User: The target is a cysteine-rich CPCC domain-containing protein from Streptomyces.

Target sequence: MNKDPEYVCRICGFDFEDVATWECGFPQYVICICCGMESGLEDTDLEKVRNYRAEWVANGALWASPRHQPENWDVLAQMANISAGWR

Starting nanobody, numbered sequentially along the chain: QVQLQESGGGLVQPGGSLRLSCTASESISNLYKVGWYRQISGKERELVARIIPELSQIDYSDSVKGRFTITRDNTKNTVYLQMNSLKRGDTAVYYCNALSVDDSYISLIWGQGTQVTVSS

A model of the two together, with the target as the first chain:
Amino acid sequence: MNKDPEYVCRICGFDFEDVATWECGFPQYVICICCGMESGLEDTDLEKVRNYRAEWVANGALWASPRHQPENWDVLAQMANISAGWR
Amino acid sequence: QVQLQESGGGLVQPGGSLRLSCTASESISNLYKVGWYRQISGKERELVARIIPELSQIDYSDSVKGRFTITRDNTKNTVYLQMNSLKRGDTAVYYCNALSVDDSYISLIWGQGTQVTVSS
């Protein structure tokens, strides 16, 4: 089966909805407005993903673009969107 | 919808310089990211340099730090990549890329690419 597009940030679980972060195994170079990672840079393997996530969480899980943070944002609910392979 | 047009590519000897231009159809300040990426033949695209205007942040890949400089001219809606001390390994198609973010839309835009060839 061809690899389906990924719409969810591998780091923080932010859902890009209509914009793929990875497509057919290729990164799309989209910056996550929540955690600040760029697909194809910080998310290319599990070690990089876990290192970036650990640092992001340790620094308070802050939004890279705070004006886009939803009211009543729940970081744990968002991180639940992360697929098992990227946890 | 933002459109991007690159120019400035060409043939240059090792050690030489080129300046690439990327002109956007709207203000660079309204874009979340504008950046230069390159595709070396047979490889995936890779970051060269990017600007995140809202954060006044500029990032470079390690392979170009100290040799390449990204700048912008908001009055011309143009982002430049000054490439100095060029090496054969810099030979690639260079693409401009922008990420536009507003309340309802995230849009990813690529230019058509401009060829840079470093050869003696």

Reply: The structures and binding effects that follow are computed, so they are plausible estimates rather than measurements.

User: What happens to binding when the nanobody carries tyrosine 32 to asparagine?

Reply: Binding is predicted to deteriorate. Tyr32, in CDR1, rests against the target's Ile31, Ile33 and Ser65. Asparagine yields no reliable pose, perhaps because a small polar group cannot cover those isoleucines as a ring does.

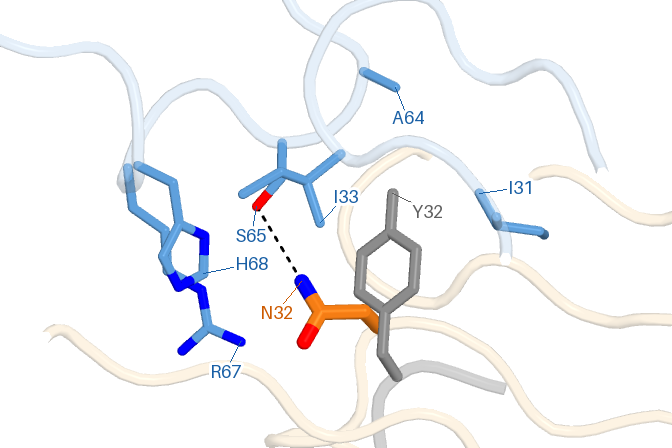
Tyrosine 32 to asparagine, old side chain gray and new orange, with target residues including Ile31, Ile33 and Ser65 in blue. Dashes in these pictures mark polar contacts in a single prediction; only those that persist from model to model count as bonds in the text.

User: Suppose someone changes glutamate 54 to aspartate. Is that an upgrade?

Reply: No, a predicted downgrade. Glu54 in CDR2 forms a salt bridge with the target's Arg67. Aspartate keeps the charge but may be too short to reach, though this candidate's pose is uncertain.

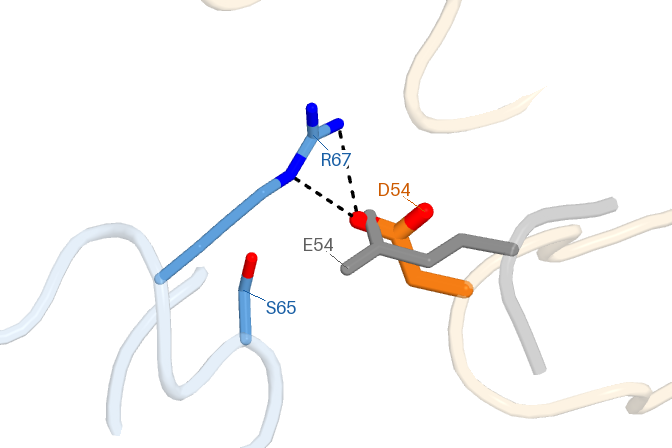
Glutamate 54 to aspartate, with target Ser65 and Arg67.

User: Tell me whether glutamate 54 to arginine binds better or worse than the working design.

Reply: Worse, by prediction, with no dependable pose. The salt bridge partner of target Arg67 becomes another positive charge, which plausibly repels it.

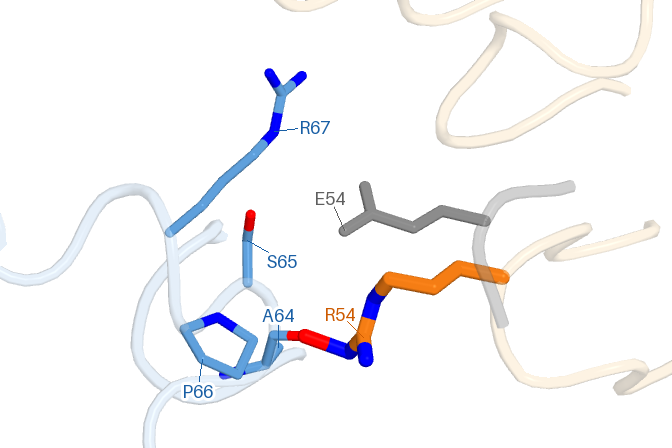
Glutamate 54 to arginine, with target Ala64 through Arg67.

User: Could valine 101 to leucine weaken the interaction?

Reply: Yes, it is expected to. Val101 in CDR3 nestles against the target's Ile33 and His68. Leucine is also hydrophobic but longer and may crowd them, although the modelled complex is too uncertain to show this.

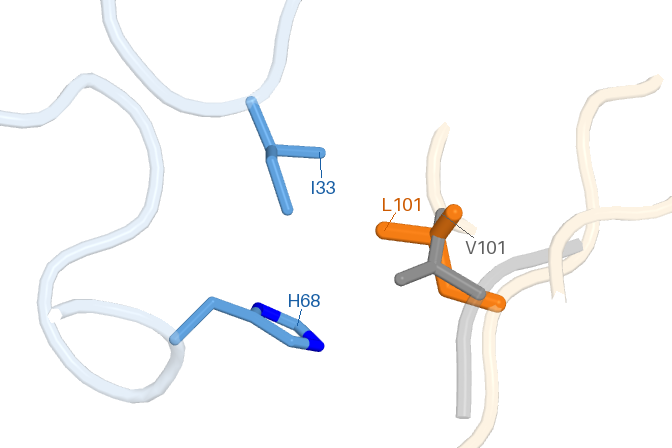
Valine 101 to leucine, with target Ile33 and His68.

User: Does tyrosine 32 to serine improve or worsen binding?

Reply: It worsens predicted binding greatly, leaving no trustworthy pose. Serine offers even less surface than asparagine to target Ile31, Ile33 and Ser65, again suggesting that this patch needs a large side chain.

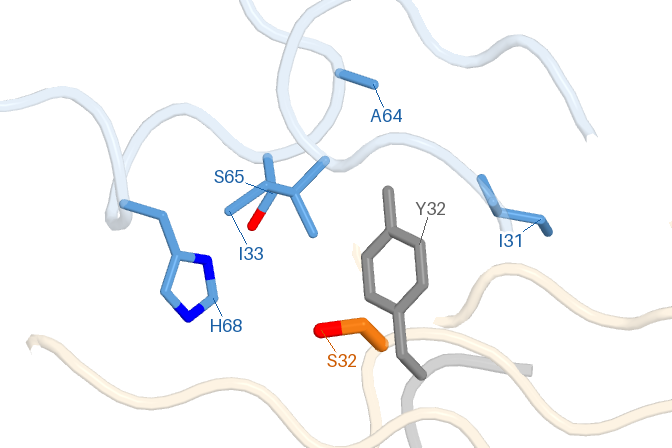
Tyrosine 32 to serine, with target Ile31, Ile33 and Ser65.

User: Does leucine 108 to phenylalanine make the binder stick better?

Reply: No, computed binding is far worse. Leu108 in CDR3 lies against the target's Gln28 and Val30. The candidate cannot be placed reliably, possibly because a rigid ring needs more room than that spot offers.

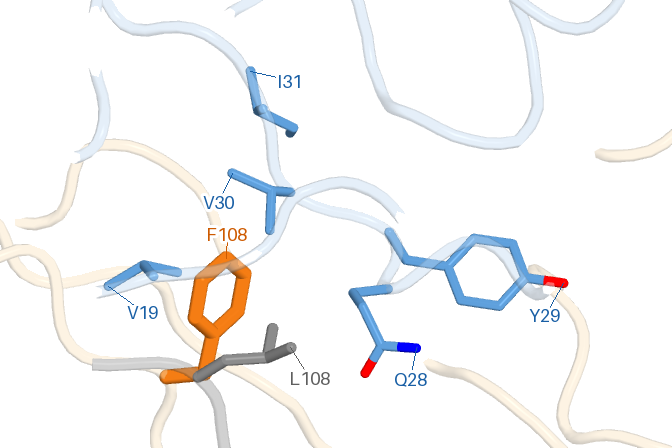
Leucine 108 to phenylalanine, with target Val19 and Gln28 through Ile31.

User: What happens with leucine 99 to isoleucine?

Reply: Binding is expected to deteriorate. Leu99 in CDR3 contacts the target's Val30 and Ile31, while isoleucine leaves the pose unsettled. It is the same size but branches nearer the backbone, so shape may be the problem.

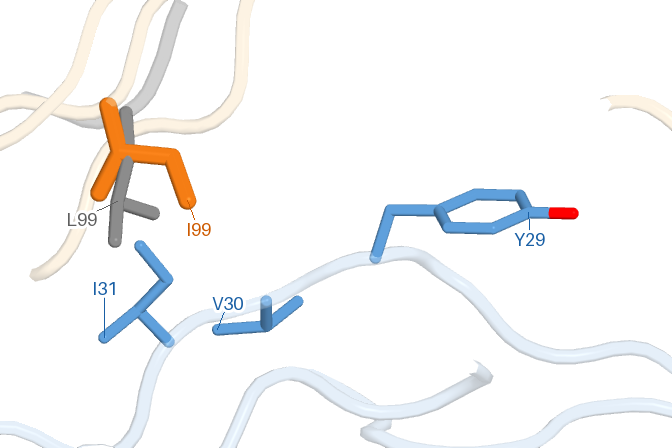
Leucine 99 to isoleucine, with target Tyr29, Val30 and Ile31.

User: Would leucine 108 to methionine be an upgrade?

Reply: No, a large predicted downgrade, without a clear pose. Methionine is flexible but reaches farther than leucine. Together with phenylalanine, it suggests limited space beside target Gln28 and Val30.

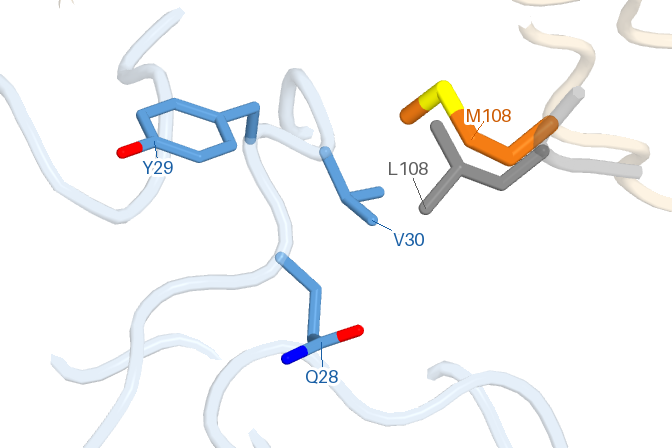
Leucine 108 to methionine, with target Gln28, Tyr29 and Val30.

User: Is binding better or worse with leucine 108 to valine?

Reply: Better, as modelled, and this becomes the working design. Where leucine presses on target Gln28 and Val30, valine only grazes them and Val19. The binder's Arg45 and Arg50 also stop packing against target Tyr29 and Ile31, respectively. Lost contacts do not explain a gain, but relief of crowding would fit all three replacements here.

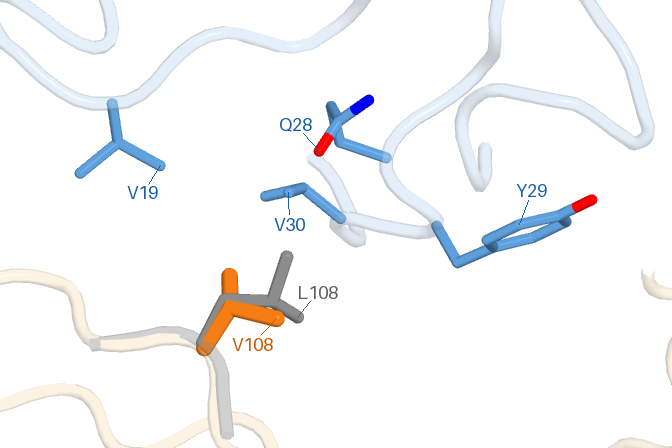
Leucine 108 to valine, with target Val19, Gln28 and Val30.

User: Could isoleucine 106 to leucine weaken the interaction?

Reply: Yes, the prediction is much weaker binding. Either side chain at this CDR3 position meets the target's Phe16 and Val19, but with leucine the binder's Val101 loses its contact with target Ile33. The different branching may shift the loop.

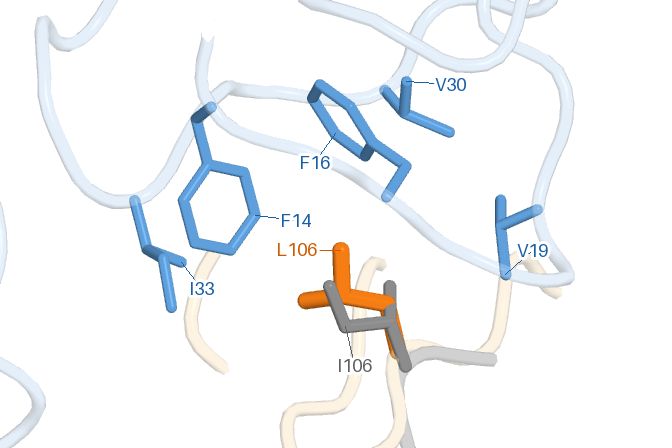
Isoleucine 106 to leucine, with target Phe14, Phe16, Val19 and Ile33.

User: Can you tell me whether arginine 50 to asparagine improves or worsens binding?

Reply: It sharply worsens predicted binding. Arg50 in CDR2 forms a salt bridge with the target's Glu38. Short, neutral asparagine cannot supply that pairing, which may be why no convincing pose emerges.

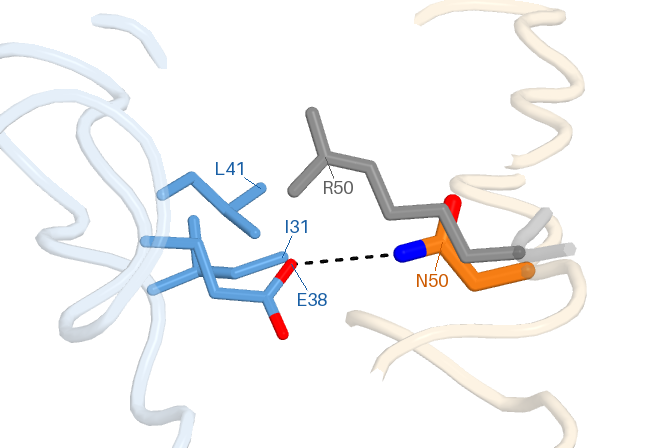
Arginine 50 to asparagine, with target Ile31, Glu38 and Leu41.

User: In your view, does aspartate 102 to serine make the binder stick better?

Reply: No, computed binding stays roughly where it is, so aspartate remains. Both residues merely brush the target's His68 from CDR3, suggesting the charge matters little. Binder Arg45 regains its packing against target Tyr29 without evident benefit.

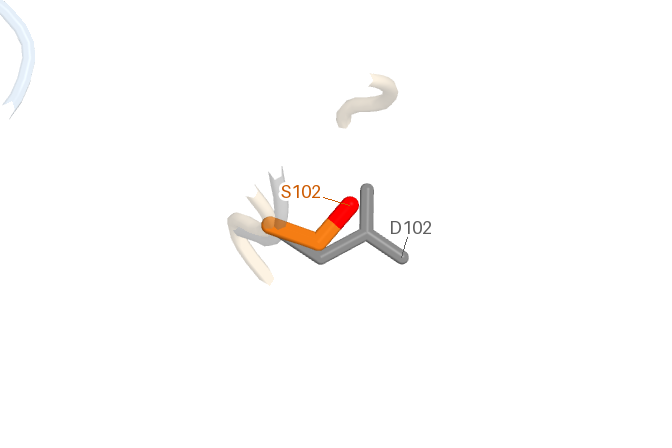
Aspartate 102 to serine, with no target residue close enough to draw.

User: What happens when the binder carries isoleucine 52 to valine?

Reply: Predicted binding deteriorates. Ile52 in CDR2 sits against the target's Ile31, which valine, one carbon smaller, scarcely reaches. That loss apparently outweighs added packing by binder Tyr37 on target Glu38 and binder Arg45 on target Tyr29.

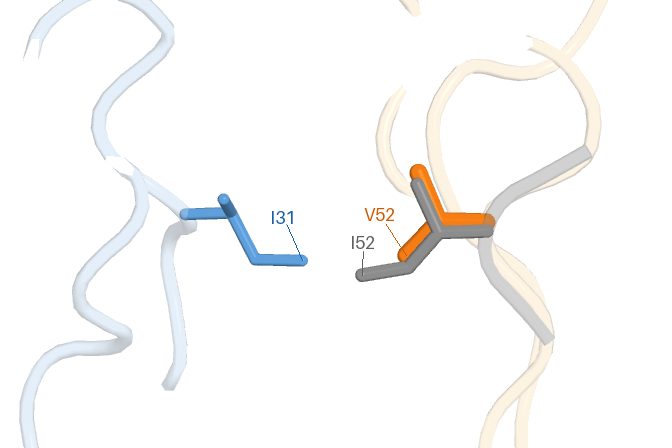
Isoleucine 52 to valine, with target Ile31.

User: Suppose the replacement is serine 29 to threonine. Is that an upgrade?

Reply: No, the prediction is more of a wash, and serine stays. Neither residue at this CDR1 position keeps a consistent contact with the target, though binder Arg45 again settles against target Tyr29.

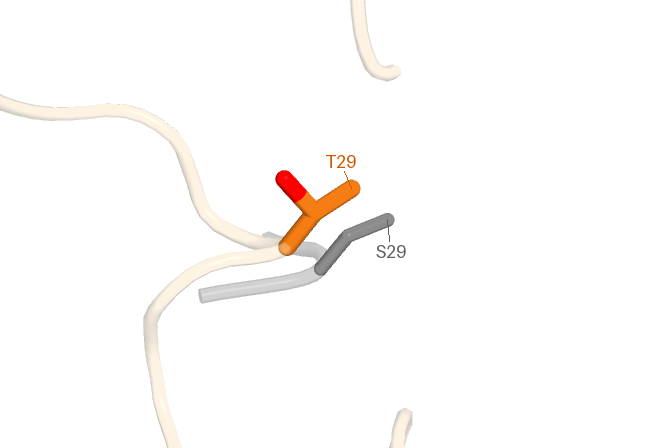
Serine 29 to threonine, with no target residue near enough to show.

User: Does leucine 55 to arginine leave binding better or worse?

Reply: Neither; modelled binding is about equal, so leucine is kept. Leu55 in CDR2 skims the target's Ala64, whereas arginine hydrogen bonds to its backbone, and binder Arg45 regains packing with target Tyr29. The new bond may only repay the cost of displacing water.

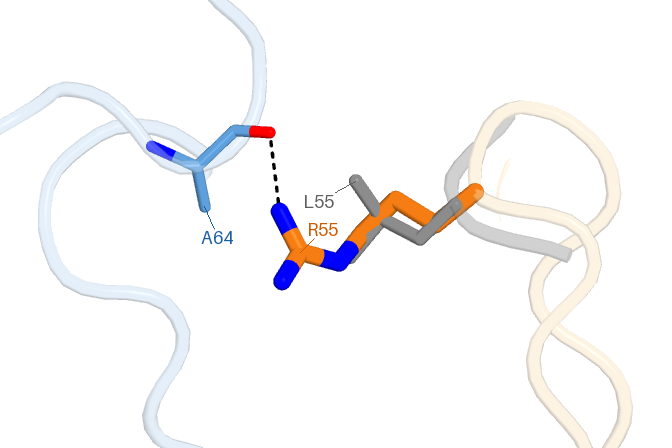
Leucine 55 to arginine, with target Ala64.

User: Could leucine 99 to glutamine weaken the interaction?

Reply: Unlikely; it is predicted to strengthen it, and it joins Val108 in the working design. Glutamine preserves leucine's contacts with target Val30 and Ile31 and adds a hydrogen bond to the Ile31 backbone. Neither the leucine nor the isoleucine side chain can make that bond, which may explain the gain. The binder's Tyr37, Arg45 and Val108 also gain packing against target Glu38, Tyr29 and Val30, respectively, while binder Ile106 loses target Val19.

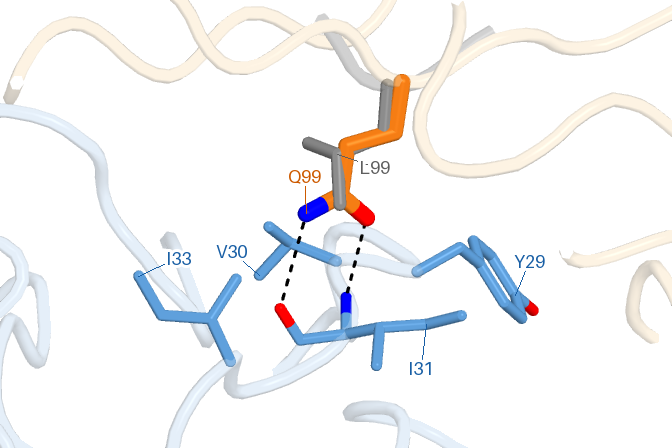
Leucine 99 to glutamine, with target Tyr29, Val30, Ile31 and Ile33.

User: Does tyrosine 105 to lysine improve or worsen binding?

Reply: It improves predicted binding and enters the working design. Neither residue at this CDR3 position touches the target consistently, so direct contacts do not explain the result. Binder Arg50 regains packing against target Ile31, hinting at an indirect effect.

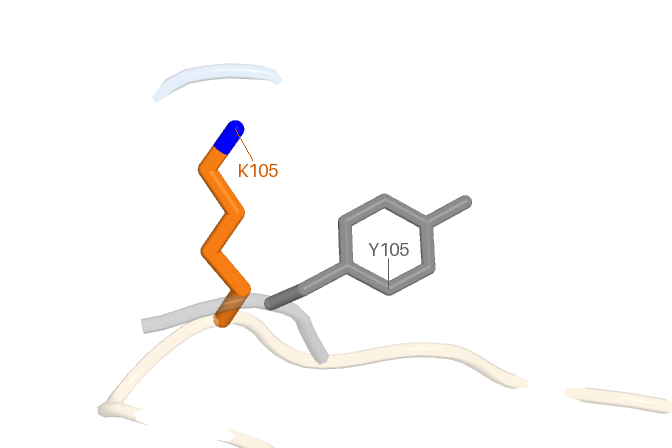
Tyrosine 105 to lysine, with no target residue close enough to appear.

User: Which design is best overall, and what does this target want from a binder?

Reply: The best combines leucine 108 to valine, leucine 99 to glutamine and tyrosine 105 to lysine. It is predicted to bind far better than the start, with a confidently modelled interface.

Its sequence: QVQLQESGGGLVQPGGSLRLSCTASESISNLYKVGWYRQISGKERELVARIIPELSQIDYSDSVKGRFTITRDNTKNTVYLQMNSLKRGDTAVYYCNAQSVDDSKISVIWGQGTQVTVSS

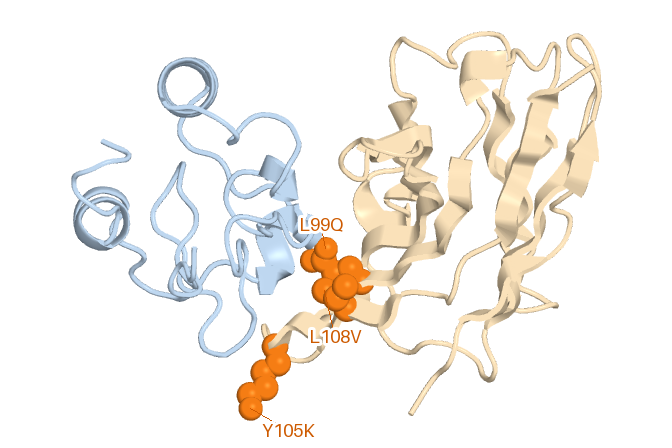
The final complex, target pale blue and binder pale orange, with side chains that differ from the start as orange spheres.

The predictions favor covering the target's hydrophobic Val30, Ile31 and Ile33 with closely fitted side chains. On the binder, that means a large ring at 32, isoleucine at 52, compact valines at 101 and 108, and glutamine at 99, which both packs and bonds to the target backbone. Isoleucine at 106 suits target Phe16, and lysine is preferred to tyrosine at 105 for unclear reasons.

They also favor complementary charges: binder Lys33 and Arg50 pair with target Glu38, and binder Glu54 with target Arg67. The nanobody framework adds Tyr37, Arg45 and Trp110 around target Tyr29, and Leu47 against target Leu41, though no candidate varies these four or Lys33.

The predictions argue against shrinking binder positions 32 or 52, lengthening 101 or 108, removing the positive charge at 50, and shortening or reversing the acid at 54. Even exchanging leucine and isoleucine at 99 or 106 is disfavored, so shape appears to matter alongside hydrophobicity.